User: An arginine near the end of a helix stands out at the binding site on my target, dephospho-CoA kinase from Achromobacter.

The target sequence is: MRHMPPPNPLPQYRVIGLVGRAGAGKDTCAAILAETRGFARVAFADALRDEVVQAFSIDPFILSDRSLKEALSNQMRISKCTDNGFIERMRELGEDVSKRRSPREIMRLWGTEYRRALQGTSYWTERTNERVNALFRAGFCRICITDVRYPNEAAYVTASLGGELWRIRRRSSDKLVPTHSSESEIEAIDCRVTIFNDLTLDYLAREVHSALAPPIED

My starting minibinder is: SEKEEQEEFKKLVQEKAQKLKELAKEFKEGNKSEEEYKKEVIEVLKEAFKEVYEKFSAKQMYDLYLVLPVIVLYIAPSALVNLHKIYEEYEKLQ

A model of the two together, with the target as the first chain:
């Protein structure tokens, strides 16, 4: 049996990006990795939420709650933001800075019209990379990125972090009508493994642990 | 040395992560009220910022700021702590 070379410090490092539709069970898979194998859970959207929370001095729950995220509020007026660069950018674009807005609308303006437009299309992957590297420096060797949706995010996980992509799928038995998913960037992403989340939590955990096993010799 | 200092930082963060994990377990098992749980989480976070401020660099303070939300999210997704406000309170003591 050919002996593999000793791992450099990086073989303890494992980076897994989760790919899948909403409701497929990505959060459940991430929880299994975190609770049973010590993975730190990260999302690309974390950095966007963090910046908006700070700039608007709001409860983070407002950005993730299905109902509150859509509700117009006085707190979400651009003029209430503490980031003058955002306010100036919005005025340059002709946006009414005194208008009541929803958290979802602010997330779009901040994410796309402010940060991507002025700082570049890689802004959010760069912010995520800062967090991932801080995690490495703090002693976390295993990272699960829960919301890989775009080719540049997939490339970040595989090419930049040396990680792998897992597809999580769920086929509901309570709805037997075949669904032709529209071709989407998510379906075009190549993944090393596909995990089917159609059975029990115990079954999913076994599939997750099996997928985590390292490759056997080349 | 710089290597010893970095290892001490890793140890500190890992110890705080473990303590937060134990608090989450007590809460999940019903051995701690939600109010007690949130209060104790905040105290662990304040201790972490204080200890890093006293013993480590500004870069390591920023690393802690990036890392702690990840650790806290493991504990109670619906009871997120606003780490920015905790950090601001600590900065006022500077």
């Amino acid at each position: 049996m050919r002996h593999m070379p000793p791992p450099n410090p990086l073989p303890q490092y494992r980076v897994i990006g989760l790919v899948g539709r909403a409701g497929a069970g990505k959060d459940t898979c991430a929880a299994i990795l975190a609770e049973t194998r010590g993975f730190a859970r990260v999302a690309f959207a974390d950095a966007l939420r963090d910046e908006v929370v700070q700039a608007f001095s709001i409860d983070p729950f407002i950005l993730s709650d299905r109902s509150l995220k859509e509700a117009l509020s006085n707190q979400m007026r651009i003029s209430k933001c503490t980031d003058n660069g955002f306010i100036e950018r919005m005025r340059e674009l002709g946006e009414d800075v005194s208008k009541r807005r929803s958290p979802r609308e602010i997330m779009r303006l901040w994410g796309t019209e402010y940060r991507r437009a002025l700082q570049g299309t890689s802004y959010w992957t760069e912010r995520t990379n800062e967090r991932v590297n801080a995690l490495f420096r703090a002693g976390f060797c295993r990272i699960c990125i829960t919301d890989v949706r775009y080719p540049n995010e997939a490339a970040y996980v595989t090419a930049s972090l040396g990680g792998e992509l897992w597809r999580i799928r769920r086929r509901s038995s309570d709805k037997l009508v075949p669904t032709h998913s529209s071709e989407s960037e998510i379906e075009a992403i190549d993944c090393r493994v596909t995990i089917f989340n159609d059975l029990t939590l115990d079954y999913l955990a076994r599939e997750v642990h099996s997928a985590l096993a390292p490759p056997i010799e080349d | 040395s710089e290597k010893e200092e970095q290892e001490e930082f890793k140890k500190l963060v890992q110890e705080k992560a473990q303590k937060l994990k134990e608090l989450a377990k007590e809460f999940k098992e019903g051995n701690k009220s939600e109010e007690e749980y949130k209060k104790e989480v905040i105290e662990v976070l304040k201790e972490a910022f204080k200890e890093v401020y006293e013993k480590f660099s500004a870069k390591q303070m920023y690393d802690l700021y990036l890392v702690l939300p990840v650790i806290v999210l493991y504990i109670a997704p619906s009871a997120l702590v606003n780490l920015h406000k905790i950090y601001e309170e600590y900065e006022k003591l500077q």

Model: That is the target's Arg137, which pairs with the binder's Asp63. The structures and binding effects discussed here are all computed, not measured.

User: I'm planning to introduce V67W. What happens to binding?

Model: Predicted binding falls sharply. The binder's Val67 nestles among the target's Ala134, Leu135, Ala138 and Phe140. With tryptophan, no reliable bound arrangement emerges, perhaps because the ring is too large for this hydrophobic patch.

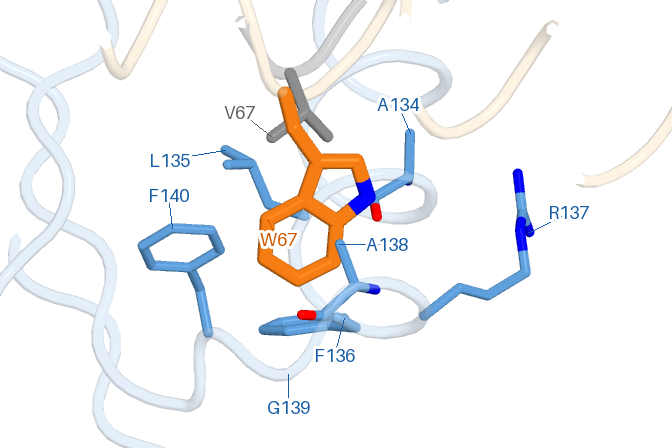
V67W overlaid on the earlier pose near target Ala134, Leu135, Ala138 and Phe140, with the old side chain gray, the new orange and target residues blue. The close-ups each come from a single predicted structure, whose polar contacts are dashed; the text follows the consensus of the predictions, so the two can differ.

User: Is V67H something I'd regret ordering, binding-wise?

Model: Probably; predicted binding gets much worse. Again the binder cannot be placed with confidence. Histidine is smaller than tryptophan, but still puts a polar ring where valine meets nonpolar surface.

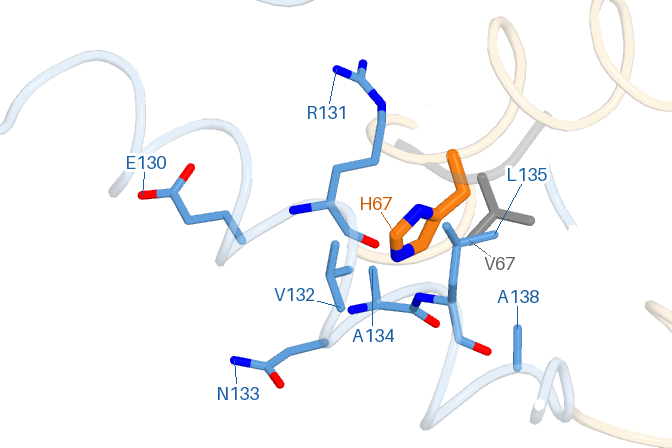
V67H overlaid on the earlier pose near target Ala134, Leu135 and Ala138.

User: Does the H84Q variant represent an improvement in binding?

Model: Yes, a predicted improvement. His84, on the binder's fourth helix, rests against the target's Gln54, whereas glutamine only grazes Val53 and Gln54. These lighter contacts don't explain the gain. This design becomes the baseline.

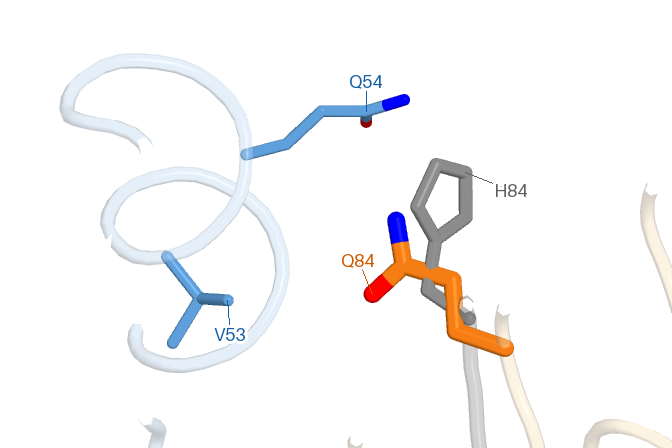
H84Q beside target Val53 and Gln54.

User: What happens to binding if I introduce L66W?

Model: It is predicted to drop steeply. The binder's Leu66 lies against the target's Glu130, Arg131 and Ala134, with a backbone hydrogen bond to Arg131. Tryptophan keeps only the Arg131 interactions, suggesting that it fits this helix face poorly.

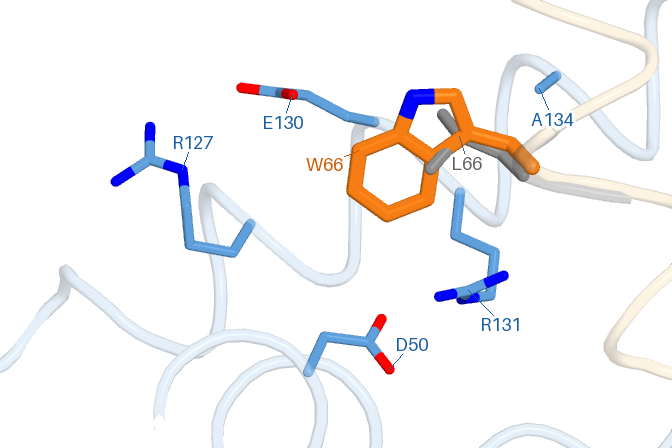
L66W with target Glu130, Arg131 and Ala134.

User: Would I regret ordering L66E?

Model: Probably; predicted binding gets worse. Glutamate keeps the backbone bond and the contact with the target's Ala134, and forms a salt bridge to Arg131, but loses touch with Glu130. The charge pair apparently cannot replace leucine's nonpolar fit.

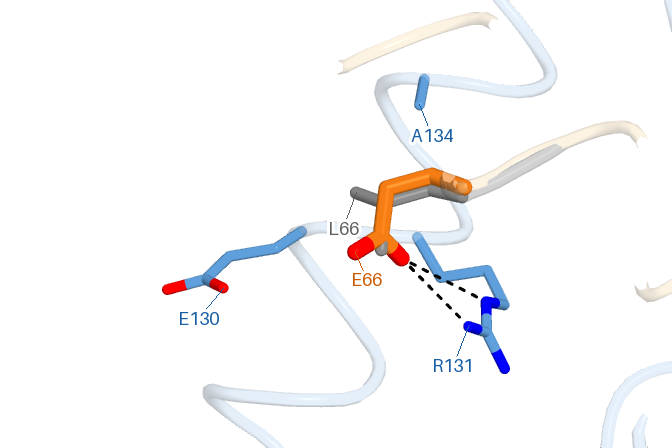
L66E with target Glu130, Arg131 and Ala134.

User: Is V67Q an improvement?

Model: No, a large predicted regression. No trustworthy complex forms in the modelling. Like tryptophan and histidine, glutamine is larger and more polar than valine, so either property could be at fault.

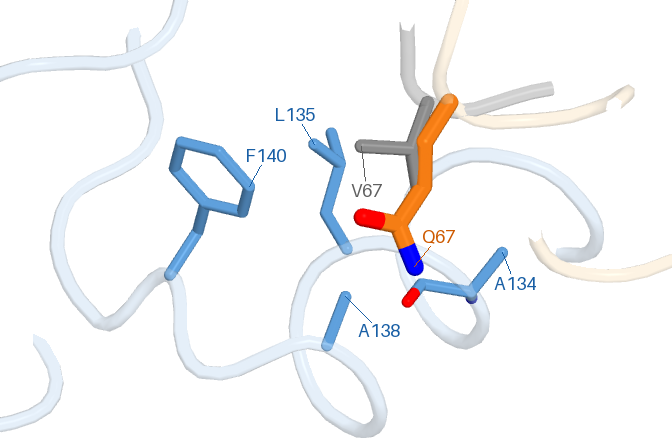
V67Q overlaid on the earlier pose near target Ala134, Leu135, Ala138 and Phe140.

User: I'm planning V70E. What happens to binding?

Model: Predicted binding decreases greatly. The binder's Val70 touches the target's Ala40, Arg41 and Leu135. Glutamate trades that packing for salt bridges to Arg41 and Arg131, but sits against Asp46 and near Asp50. Repulsion and lost hydrophobic contact plausibly outweigh the new pairings.

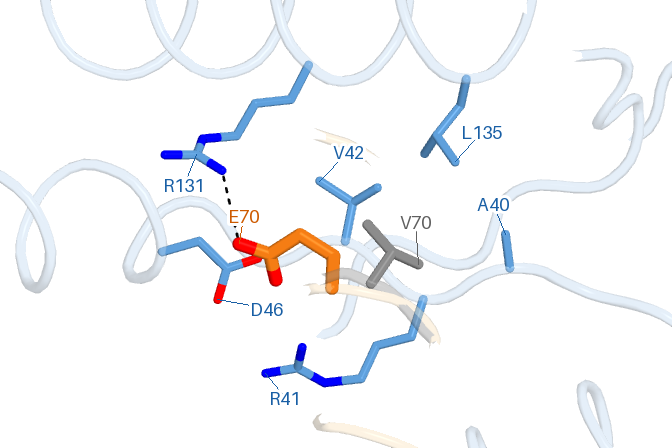
V70E among target Ala40, Arg41, Asp46, Arg131 and Leu135.

User: Is Y74M something I'd regret ordering?

Model: Not really; predicted binding is about the same. The binder's Tyr74 leans on the target's Arg41, while methionine meets Gly38 and Phe140 instead. One packing arrangement seems about as good as the other, and the baseline keeps tyrosine.

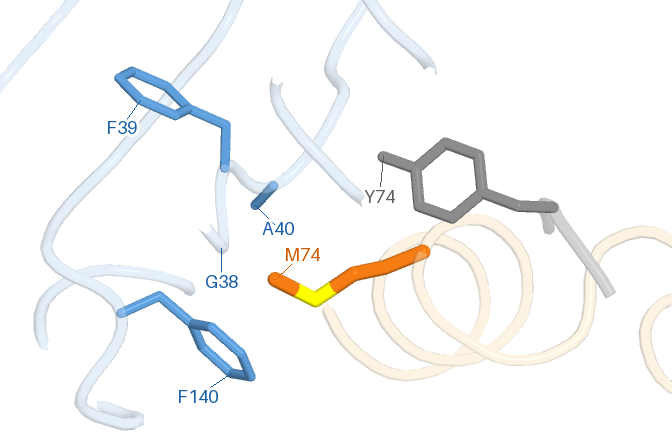
Y74M near target Gly38 and Phe140, with the old binder overlaid on the new pose.

User: Does Q14V improve binding?

Model: Yes, it is predicted to. Gln14, on the binder's first helix, hydrogen-bonds to the backbone of the target's Ala138 and touches Gly139. Valine makes no lasting target contact. Elsewhere, the binder's Val70 regains contact with target Arg131 and its Ile71 leaves target Phe140, so the benefit may be indirect. The baseline now carries H84Q and Q14V.

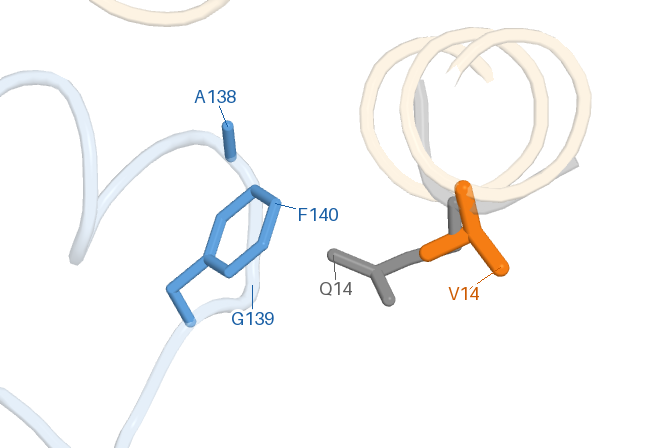
Q14V near target Ala138, Gly139 and Phe140.

User: What happens if I introduce L66E on this baseline?

Model: Predicted binding decreases sharply. Leucine's contacts with the target's Glu130, Arg131 and Ala134 give way to no dependable docking at all. The substitution fares poorly in both backgrounds, supporting a preference for leucine.

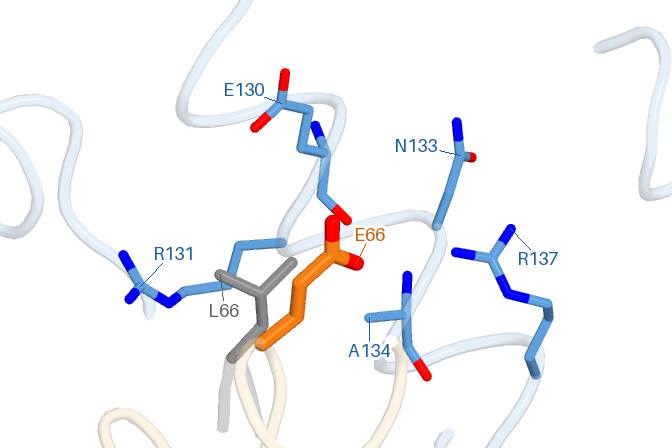
L66E overlaid on the earlier pose near target Glu130, Arg131 and Ala134.

User: Would I regret ordering E91K?

Model: Not really; predicted binding is essentially unchanged. Neither residue at this spot on the binder's fourth helix holds a target contact, which probably explains why reversing the charge matters little. Glu91 stays.

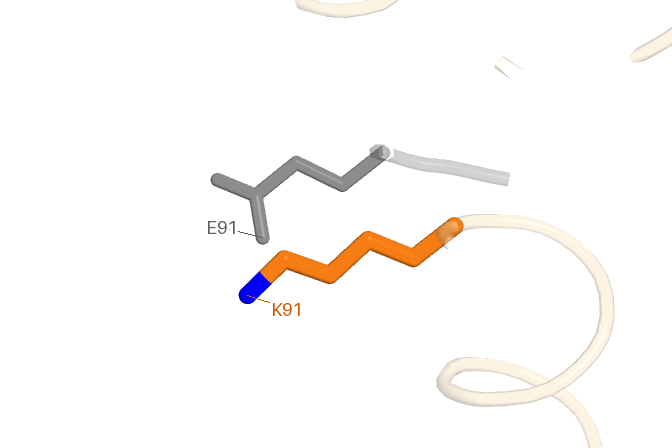
E91K, with no target residue close enough to draw.

User: Does K59Q represent an improvement?

Model: No; predicted binding is neither better nor worse. The binder's Lys59 sits near the target's Arg137, another positive charge, and neutral glutamine merely brushes it. The binder's Ser78 also gains a hydrogen bond to target Asp59. Any repulsion seems mild, and Lys59 stays.

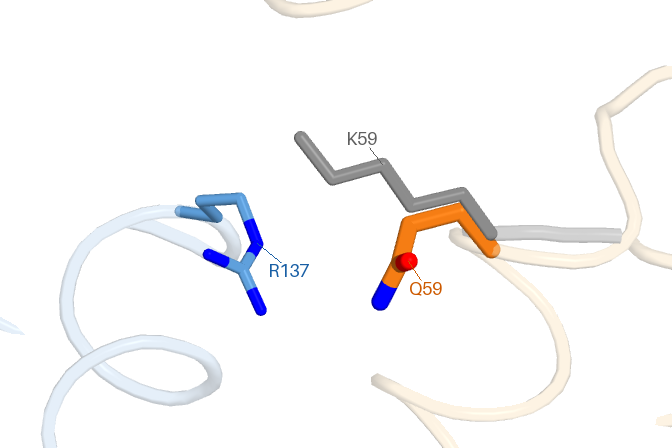
K59Q beside target Arg137.

User: I'm planning K10A. What happens to binding?

Model: Predicted binding falls a long way. The binder's Lys10 stretches along the target's Arg137, Ala138 and Gly139, at the helix end. Alanine reaches only Ala138, and the binder's Val67 and Val70 also lose some packing. Lysine's long chain may help seat the whole interface.

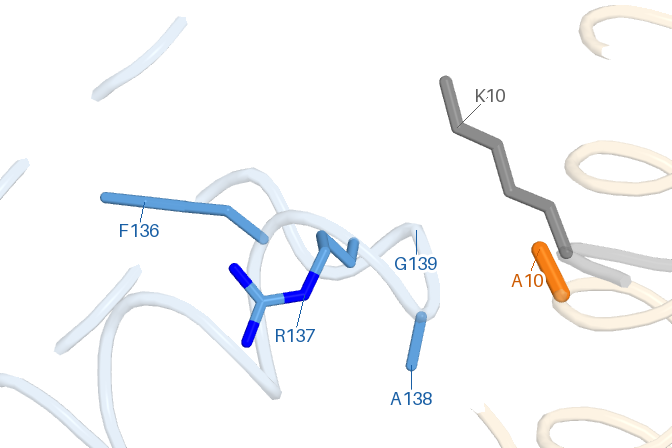
K10A near target Arg137, Ala138 and Gly139.

User: Is V70I something I'd regret ordering?

Model: Probably; predicted binding gets far worse. Valine touches the target's Ala40, Arg131 and Leu135, but isoleucine keeps only Arg131. The binder's Leu66 loses its backbone bond, and its Val67 leaves target Ala138 and Phe140. Since both glutamate and isoleucine do badly, size likely matters as well as hydrophobicity.

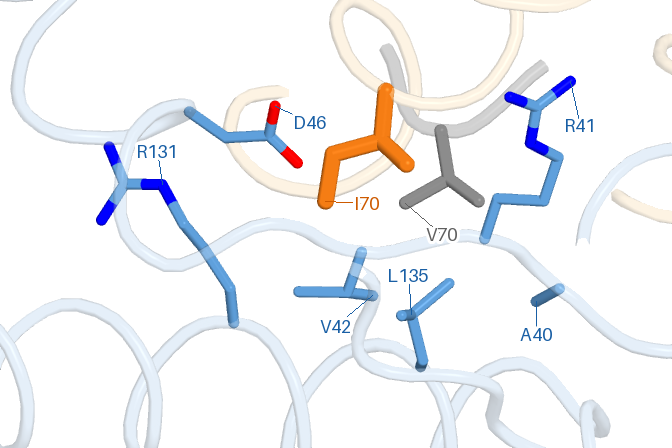
V70I among target Ala40, Arg131 and Leu135.

User: Is Y62H an improvement?

Model: No; predicted binding is about level. The binder's Tyr62 hydrogen-bonds to the target's Glu130, while histidine has no persistent contact. That bond seems to contribute little, and the baseline keeps tyrosine.

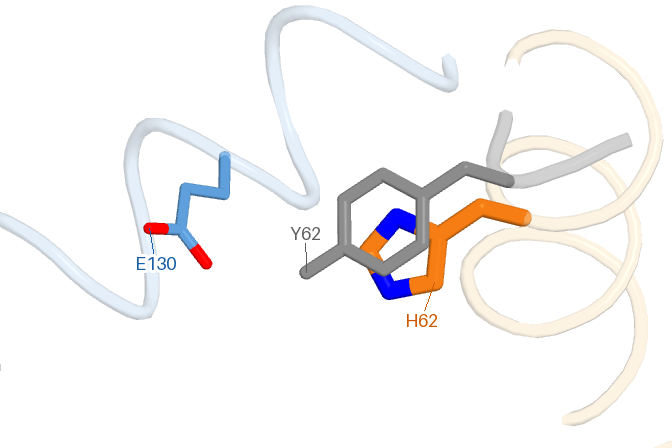
Y62H near target Glu130.

User: What happens to binding with K10R?

Model: It is predicted to decrease greatly. Arginine preserves the charge and still touches the target's Ala138 and Gly139, but loses Arg137, just as alanine does. Lysine's fit against Arg137 may be what matters, though so small a contact change hardly explains the size of the drop.

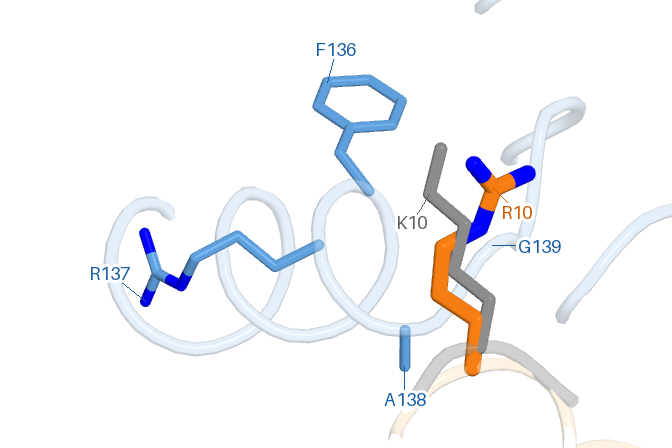
K10R near target Arg137, Ala138 and Gly139.

User: Which design comes out best, and what does this target want?

Model: The best carries H84Q and Q14V. It is predicted to bind far better than the start, with a confidently modelled interface.

Its sequence is: SEKEEQEEFKKLVVEKAQKLKELAKEFKEGNKSEEEYKKEVIEVLKEAFKEVYEKFSAKQMYDLYLVLPVIVLYIAPSALVNLQKIYEEYEKLQ

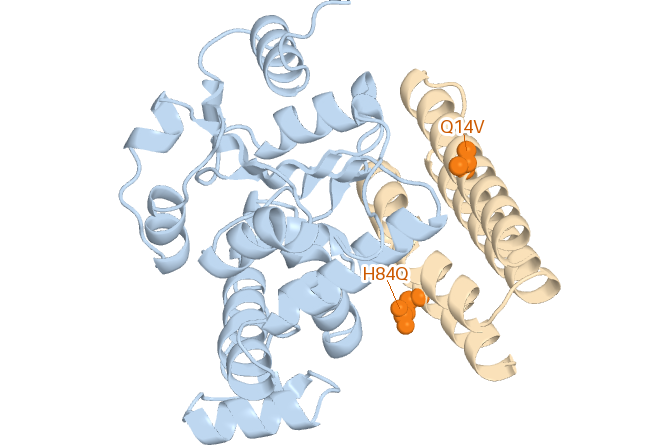
The final complex, target pale blue and binder pale orange, with the side chains changed by Q14V and H84Q as orange spheres.

The predictions favor closely fitting aliphatic side chains on the binder's third helix: Leu66 against the target's Glu130, Arg131 and Ala134; Val67 against Ala134, Leu135, Ala138 and Phe140; and Val70 against Ala40, Arg131 and Leu135. They also favor the binder's Lys10 along target residues Arg137 to Gly139. The salt bridge from binder Asp63 to target Arg137 is present in the best design, but no substitution tests it.

At the binder's edges, valine at 14 and glutamine at 84 are preferred despite making little contact, while positions 59, 62, 74 and 91 tolerate the substitutions tried. The predictions argue against added bulk or polarity at 66, 67 and 70, even when it brings a salt bridge, and against assuming that similar residues, such as isoleucine at 70 or arginine at 10, are safe replacements.